# Nanobody replacements against a DUF1987 domain protein

The target is a DUF1987 domain-containing protein from a Bacteroidota bacterium.

Target sequence: MENLIIASTLKSPGVNFNTNGDLLISGKSIPEDSNNYYKPLFVWLEEFRKTSPPAVNLTLKLEYMNTSSVRIILKFLQNLVAMSKENVKLKITWVYDFDDDDICEQGEIIQESIKYPIEMVEHRA

Starting nanobody, numbered sequentially along the chain: EVQLVESGGGLVQAGGSLRLSCVASGIIISNYHMAWYRQPPGNERDWVATIGRFRTSYADSVKGRFTVSRDNAKNTLYLQMNSLEPEDTATYYCWDNLREIWGQGTLVTVSS

All structures and binding outcomes here are computed predictions, not measurements.

1. How is the thermodynamic favourability of binding affected by R55P+S57R? It is predicted to fall sharply. In the starting binder's CDR2, R55 forms salt bridges with E105 and E112 on a target helix, while S57 rests against the target's Q111 and E112. The candidate finds no reliable pose. Proline may distort the loop, or arginine may crowd position 57.

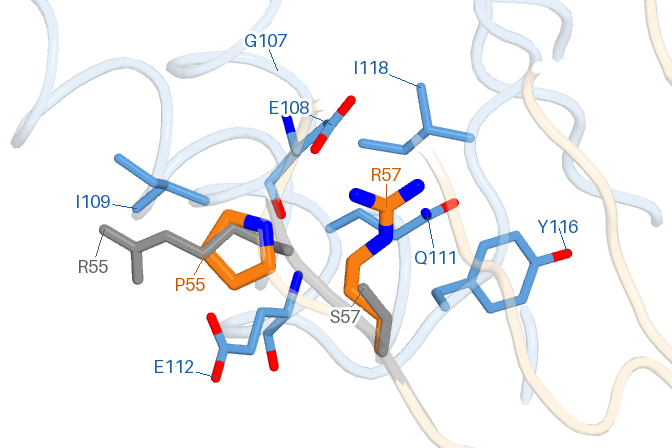
R55P+S57R laid onto the earlier pose near target E108, Q111 and E112, with old side chains gray, new ones orange and target residues blue. Each close-up shows one of several predicted models, with close polar atoms joined by dashes; only those that persist from model to model count as bonds in the text.

2. Is R55F+S57K worth synthesizing if the goal is tighter binding? No, it is predicted to bind far worse. The same CDR2 positions change, and again no dependable pose emerges. Lysine might seem suited to the acidic helix, but its charge evidently cannot rescue this pair of larger replacements or offset the loss of R55.

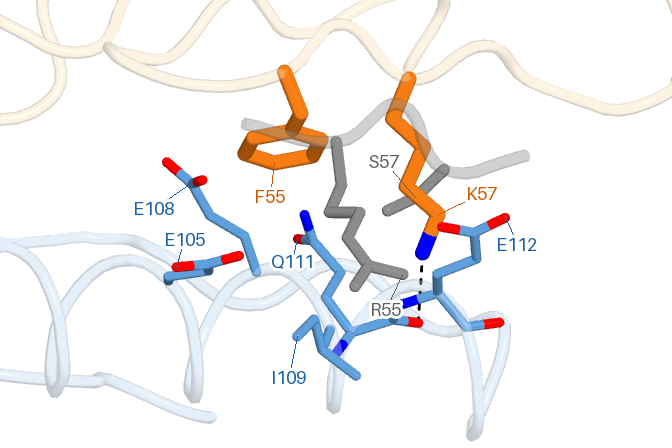
R55F+S57K with target E105, E108, Q111 and E112.

3. Would swapping the running best for Y32E+R55I improve the hit? Yes, a predicted improvement, and it becomes the running best. CDR1 position 32 has no lasting target contact either way. I55 gives up arginine's salt bridges but lies against target E108, I109 and E112, keeping the backbone hydrogen bond to E108. Binder R53 trades target D101 for Y96, and binder K63 pairs with E112. A compact side chain may suit this helix surface, though Y32E could contribute indirectly.

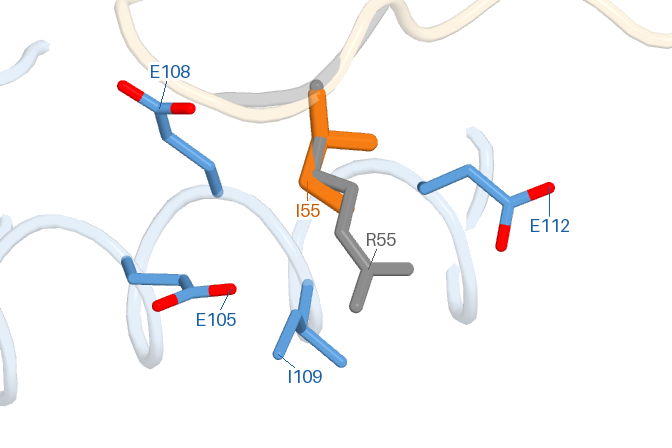
R55I with target E105, E108, I109 and E112.

4. Claim: I55R+S57F is a better binder than the running best. Agree or disagree? Disagree; its predicted binding is much weaker. R55 recovers its salt bridges, and F57 leans on target E108, Q111 and E112. However, serine's hydrogen bond to the E112 backbone goes, as do contacts from binder W47, T50 and K63. The added bulk may disturb how the neighbouring residues sit.

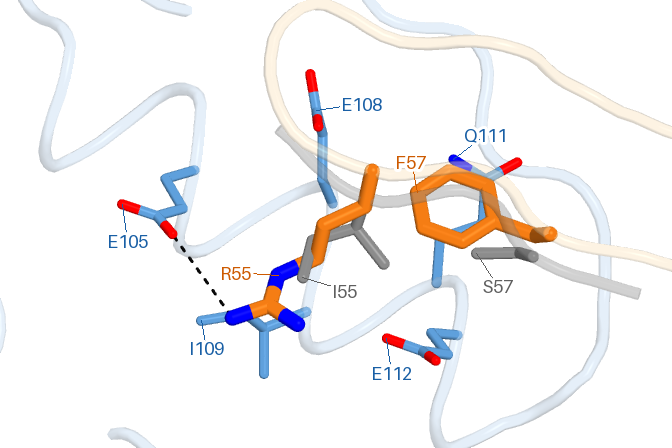
I55R+S57F with target E105, E108, Q111 and E112.

5. Is the effect of F54S+N97K on affinity enhancing, neutral or detrimental? Strongly detrimental, in the prediction. The CDR2 ring of F54 covers target D101, C104, E105 and E108, whereas serine retains only E105 and the backbone bond to E108. In CDR3, lysine loses N97's hydrogen bond to the backbone of target M120 and finds no stable partner. Either loss could matter.

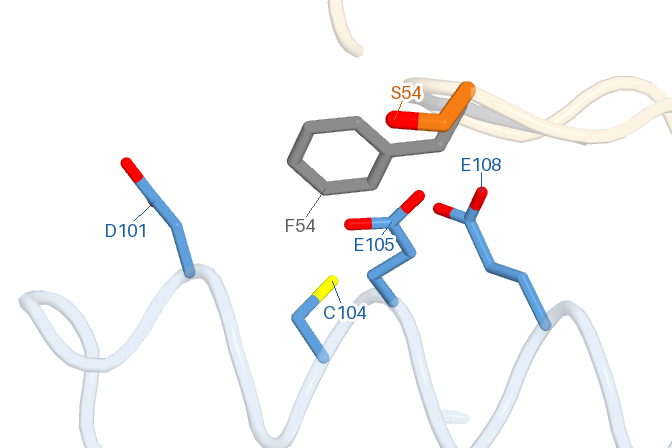
F54S with target D101, C104, E105 and E108.

6. With R53P+T56N, is binding tightened or loosened? Loosened, by the look of the prediction. R53 in CDR2 hydrogen-bonds to target Y96, forms a salt bridge with E122 and binds E108 through its backbone. Proline, which lacks both charge and a backbone NH, merely grazes E108. Position 56 only brushes target E112 either way, so R53P is the likelier cause.

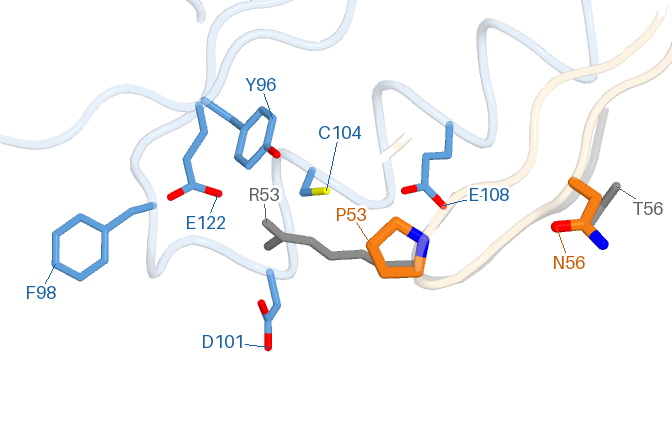
R53P+T56N with target Y96, E108 and E122.

7. What happens to the favourability of binding with F54R+I55N+S57N+N97R? It is computed to drop steeply, and the binder adopts a different pose. R54 pairs with target E105, N55 and N57 hydrogen-bond around D101 and D102, and R97 leaves M120 for D97, D99 and D100. These polar contacts apparently cannot replace the close fit of the original CDR2 along the helix.

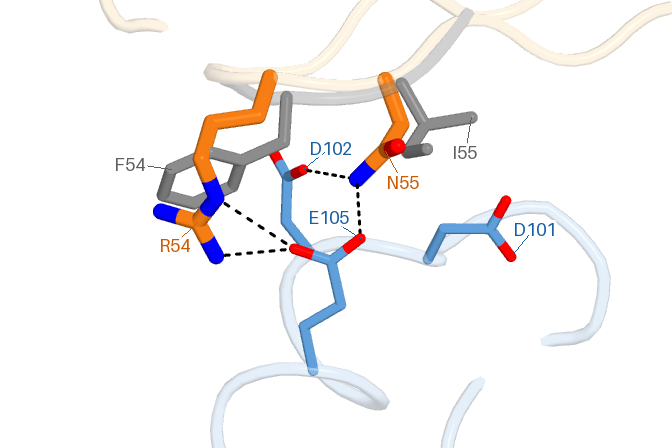
F54R and I55N with target D101, D102 and E105, the old binder laid onto the new pose.

8. Is T50L+F54W worth making for tighter binding? No, it is expected to bind far worse. W54 covers the same target residues as phenylalanine, while L50 in CDR2 has less contact with target Q111 than threonine did. Framework residues W47 and D60 lose touch with target Y116 and K115, respectively. The larger side chains may unsettle the fit without covering anything new.

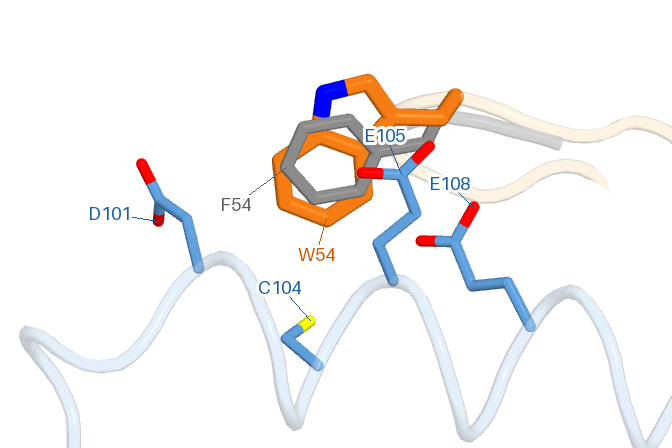
F54W with target D101, C104, E105 and E108.

9. Would swapping the running best for I55L+S57R improve the hit? No, a large predicted setback. I55 and S57 normally sit against the target helix around E112, but this candidate cannot be placed with confidence. Leucine is a conservative replacement, so suspicion falls on arginine, which may be too long for serine's place.

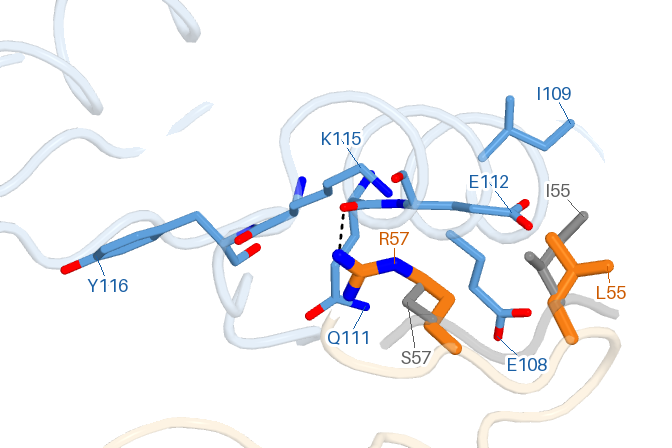
I55L+S57R with target E108, I109, Q111 and E112.

10. Claim: T56N+E100R binds better than the running best. Agree or disagree? Agree, it is predicted to bind better, and both replacements carry forward. E100 in CDR3 sat near the like-charged E119 on a target strand. Arginine turns that repulsion into a salt bridge, although it also approaches the target's positive K91. N56 still only skims E112, making the charge reversal the more plausible explanation.

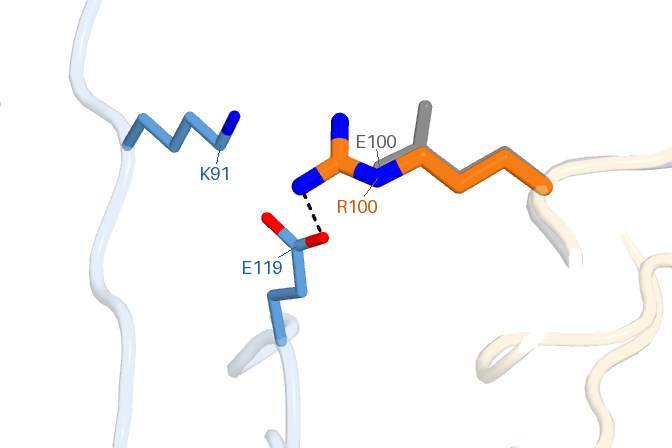
E100R with target K91 and E119.

11. Is R53Y+I55Y enhancing, neutral or detrimental for affinity? The modelled effect is severely detrimental. Y53 keeps the backbone bond to target E108 but loses arginine's links to Y96 and E122. Y55 retains contact with E108 and I109 and adds a hydrogen bond to E105. That gain seems a poor exchange for R53's reach onto the target's strands.

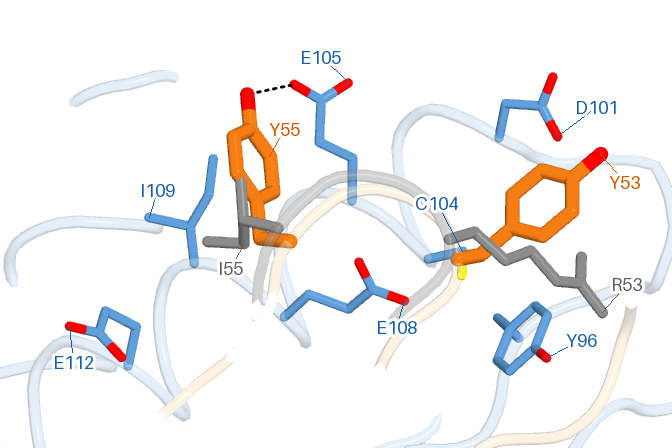
R53Y+I55Y with target Y96, E105, E108 and I109.

12. With H33Y+I55T+N97Q+R100K, is binding tightened or loosened? Tightened, as predicted here, so this becomes the running best. Y33 in CDR1 keeps histidine's hydrogen bond to target E108 and its contact with M120, though not with Y96. T55 holds E108 but releases I109. The longer Q97 preserves the M120 backbone bond and also lies against E119, with which K100 keeps the salt bridge. Binder S57 gains a hydrogen bond to Q111. No single replacement can take the credit.

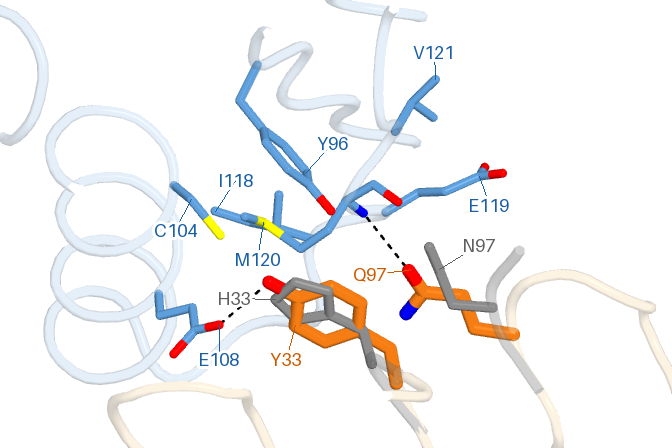
H33Y and N97Q with target Y96, E108, E119 and M120.

13. How does Y33F+G52T affect the favourability of binding? It goes down greatly in the prediction, with no trustworthy pose. Phenylalanine lacks the hydroxyl that Y33 can offer target E108. Threonine adds a branched side chain in CDR2, where G52 only just meets that same glutamate. A lost hydrogen bond, crowding or both could be responsible.

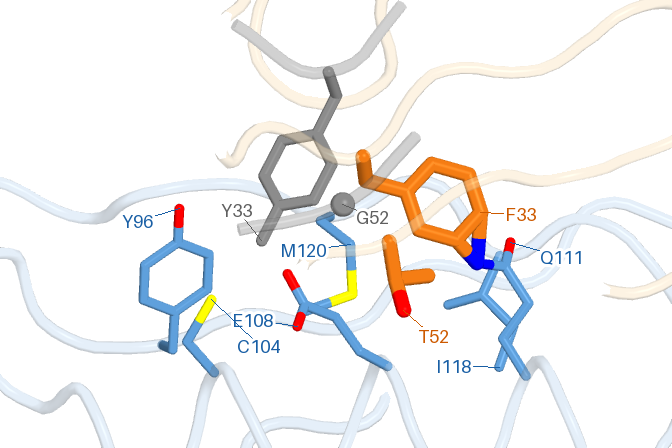
Y33F+G52T with target E108, Q111 and M120.

14. Does R53Y+F54N+T55N+Q97R merit synthesis if tighter binding is the aim? No, far weaker binding is expected, and no convincing pose is found. The candidate removes R53's salt bridge with target E122, F54's ring over the helix, T55 beside E108 and Q97 beside M120. With so much altered together, the cause cannot be narrowed down.

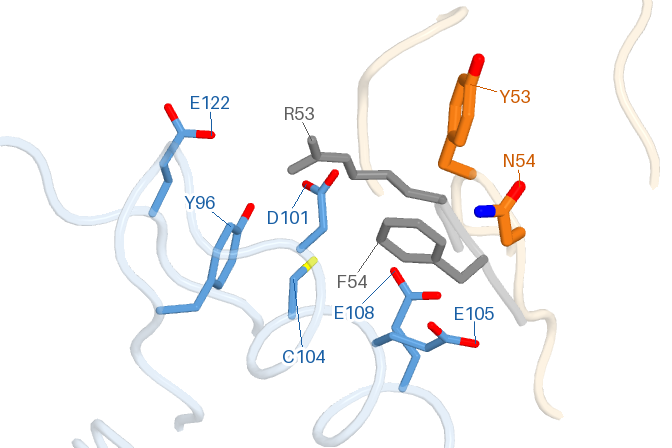
R53Y and F54N laid onto the earlier pose, with target Y96, C104, E108 and E122.

15. Would G52S+S57R be an upgrade on the running best? No, a major predicted setback. S52 gains a hydrogen bond to target E108, and R57 exchanges serine's hydrogen bonds for salt bridges with E105, E108 and E112. But the pose shifts: binder Y33 loses its E108 bond and M120 contact, and W47 leaves K115. The new charge pairs seem to come at the expense of the wider fit.

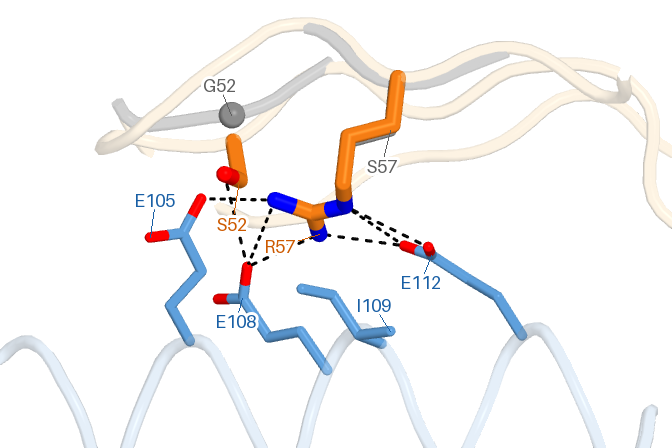
G52S+S57R with target E105, E108 and E112, the old binder laid onto the new pose.

16. Claim: T50Y+S57Y outperforms the running best. Agree or disagree? Disagree; it is predicted to bind much worse, without a settled pose. T50 lightly touches target Q111, and S57 hydrogen-bonds to Q111 and the E112 backbone. Tyrosine keeps a hydroxyl at each position but places it beyond a ring, for which there is probably no room.

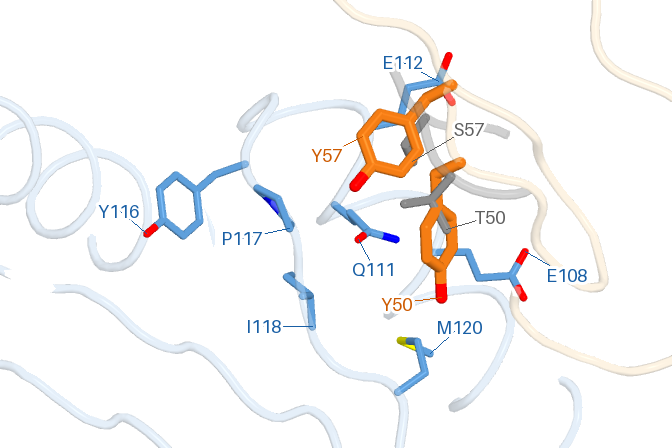
T50Y+S57Y with target Q111, E112 and Y116.

17. Should Y33S+Y58L be classed as enhancing, neutral or detrimental? Heavily detrimental to computed affinity. S33 loses tyrosine's contacts with target E108 and M120, presumably because it is too short. In CDR2, L58 loses Y58's backbone hydrogen bond to target E112 and only grazes K115. Neighbouring S57 also loses its bond to Q111.

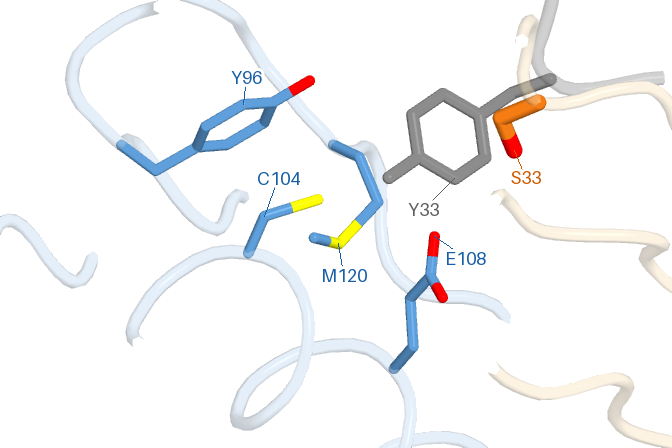
Y33S with target Y96, E108 and M120.

18. Does Y33H+T55R tighten or loosen binding? The prediction is that it loosens. Both positions return to their starting residues. H33 keeps the hydrogen bond to target E108 and regains Y96, while R55 touches I109 and pairs with E112. Meanwhile, binder K63 loses its E112 salt bridge and S57 its Q111 bond. R55 may compete with K63, but the contacts do not clearly explain the decline.

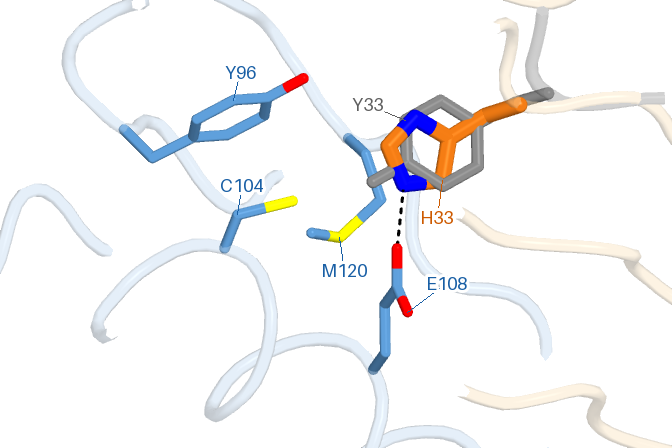
Y33H with target Y96, E108 and M120.

The best design overall is candidate 12, which carries Y32E+H33Y+R55T+T56N+N97Q+E100K relative to the start. It is predicted to bind far better than the starting nanobody, with a confidently modelled interface.

Final sequence: EVQLVESGGGLVQAGGSLRLSCVASGIIISNEYMAWYRQPPGNERDWVATIGRFTNSYADSVKGRFTVSRDNAKNTLYLQMNSLEPEDTATYYCWDQLRKIWGQGTLVTVSS

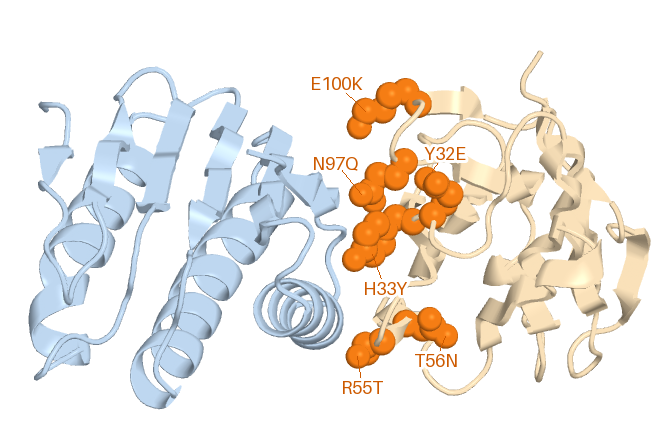
The whole final complex, with the target pale blue, the binder pale orange and side chains that differ from the start as orange spheres.

The predictions favor a binder that fits closely around the target's helical E108, although every candidate combines replacements, so individual preferences remain inferences. Binder position 33 suits a ring that can hydrogen-bond to E108 and touch M120, with tyrosine in the best design. The backbone of positions 53 to 55 also binds E108. Along this stretch, the favored side chains are arginine at 53 to reach target Y96 and E122, phenylalanine at 54 to cover the helix around C104, and compact threonine or isoleucine at 55. Glycine at 52, threonine at 50 and serine at 57 keep the approach uncrowded.

At the target's strand, the predictions favor a neutral amide at binder position 97 for the M120 backbone and a positive residue at 100 for E119. Binder Y58 and framework K63 hold target E112, while W47 lies against the K115 to P117 loop; these are worth preserving.

The things to avoid are enlarging positions 50, 52 or 57, removing R53 or the ring at 33 or 54, and placing a positive residue at 97 or a negative one at 100. Despite the target's acidity, adding positive charge to CDR2 never accompanies a predicted gain: a salt bridge appears useful only when the surrounding fit survives.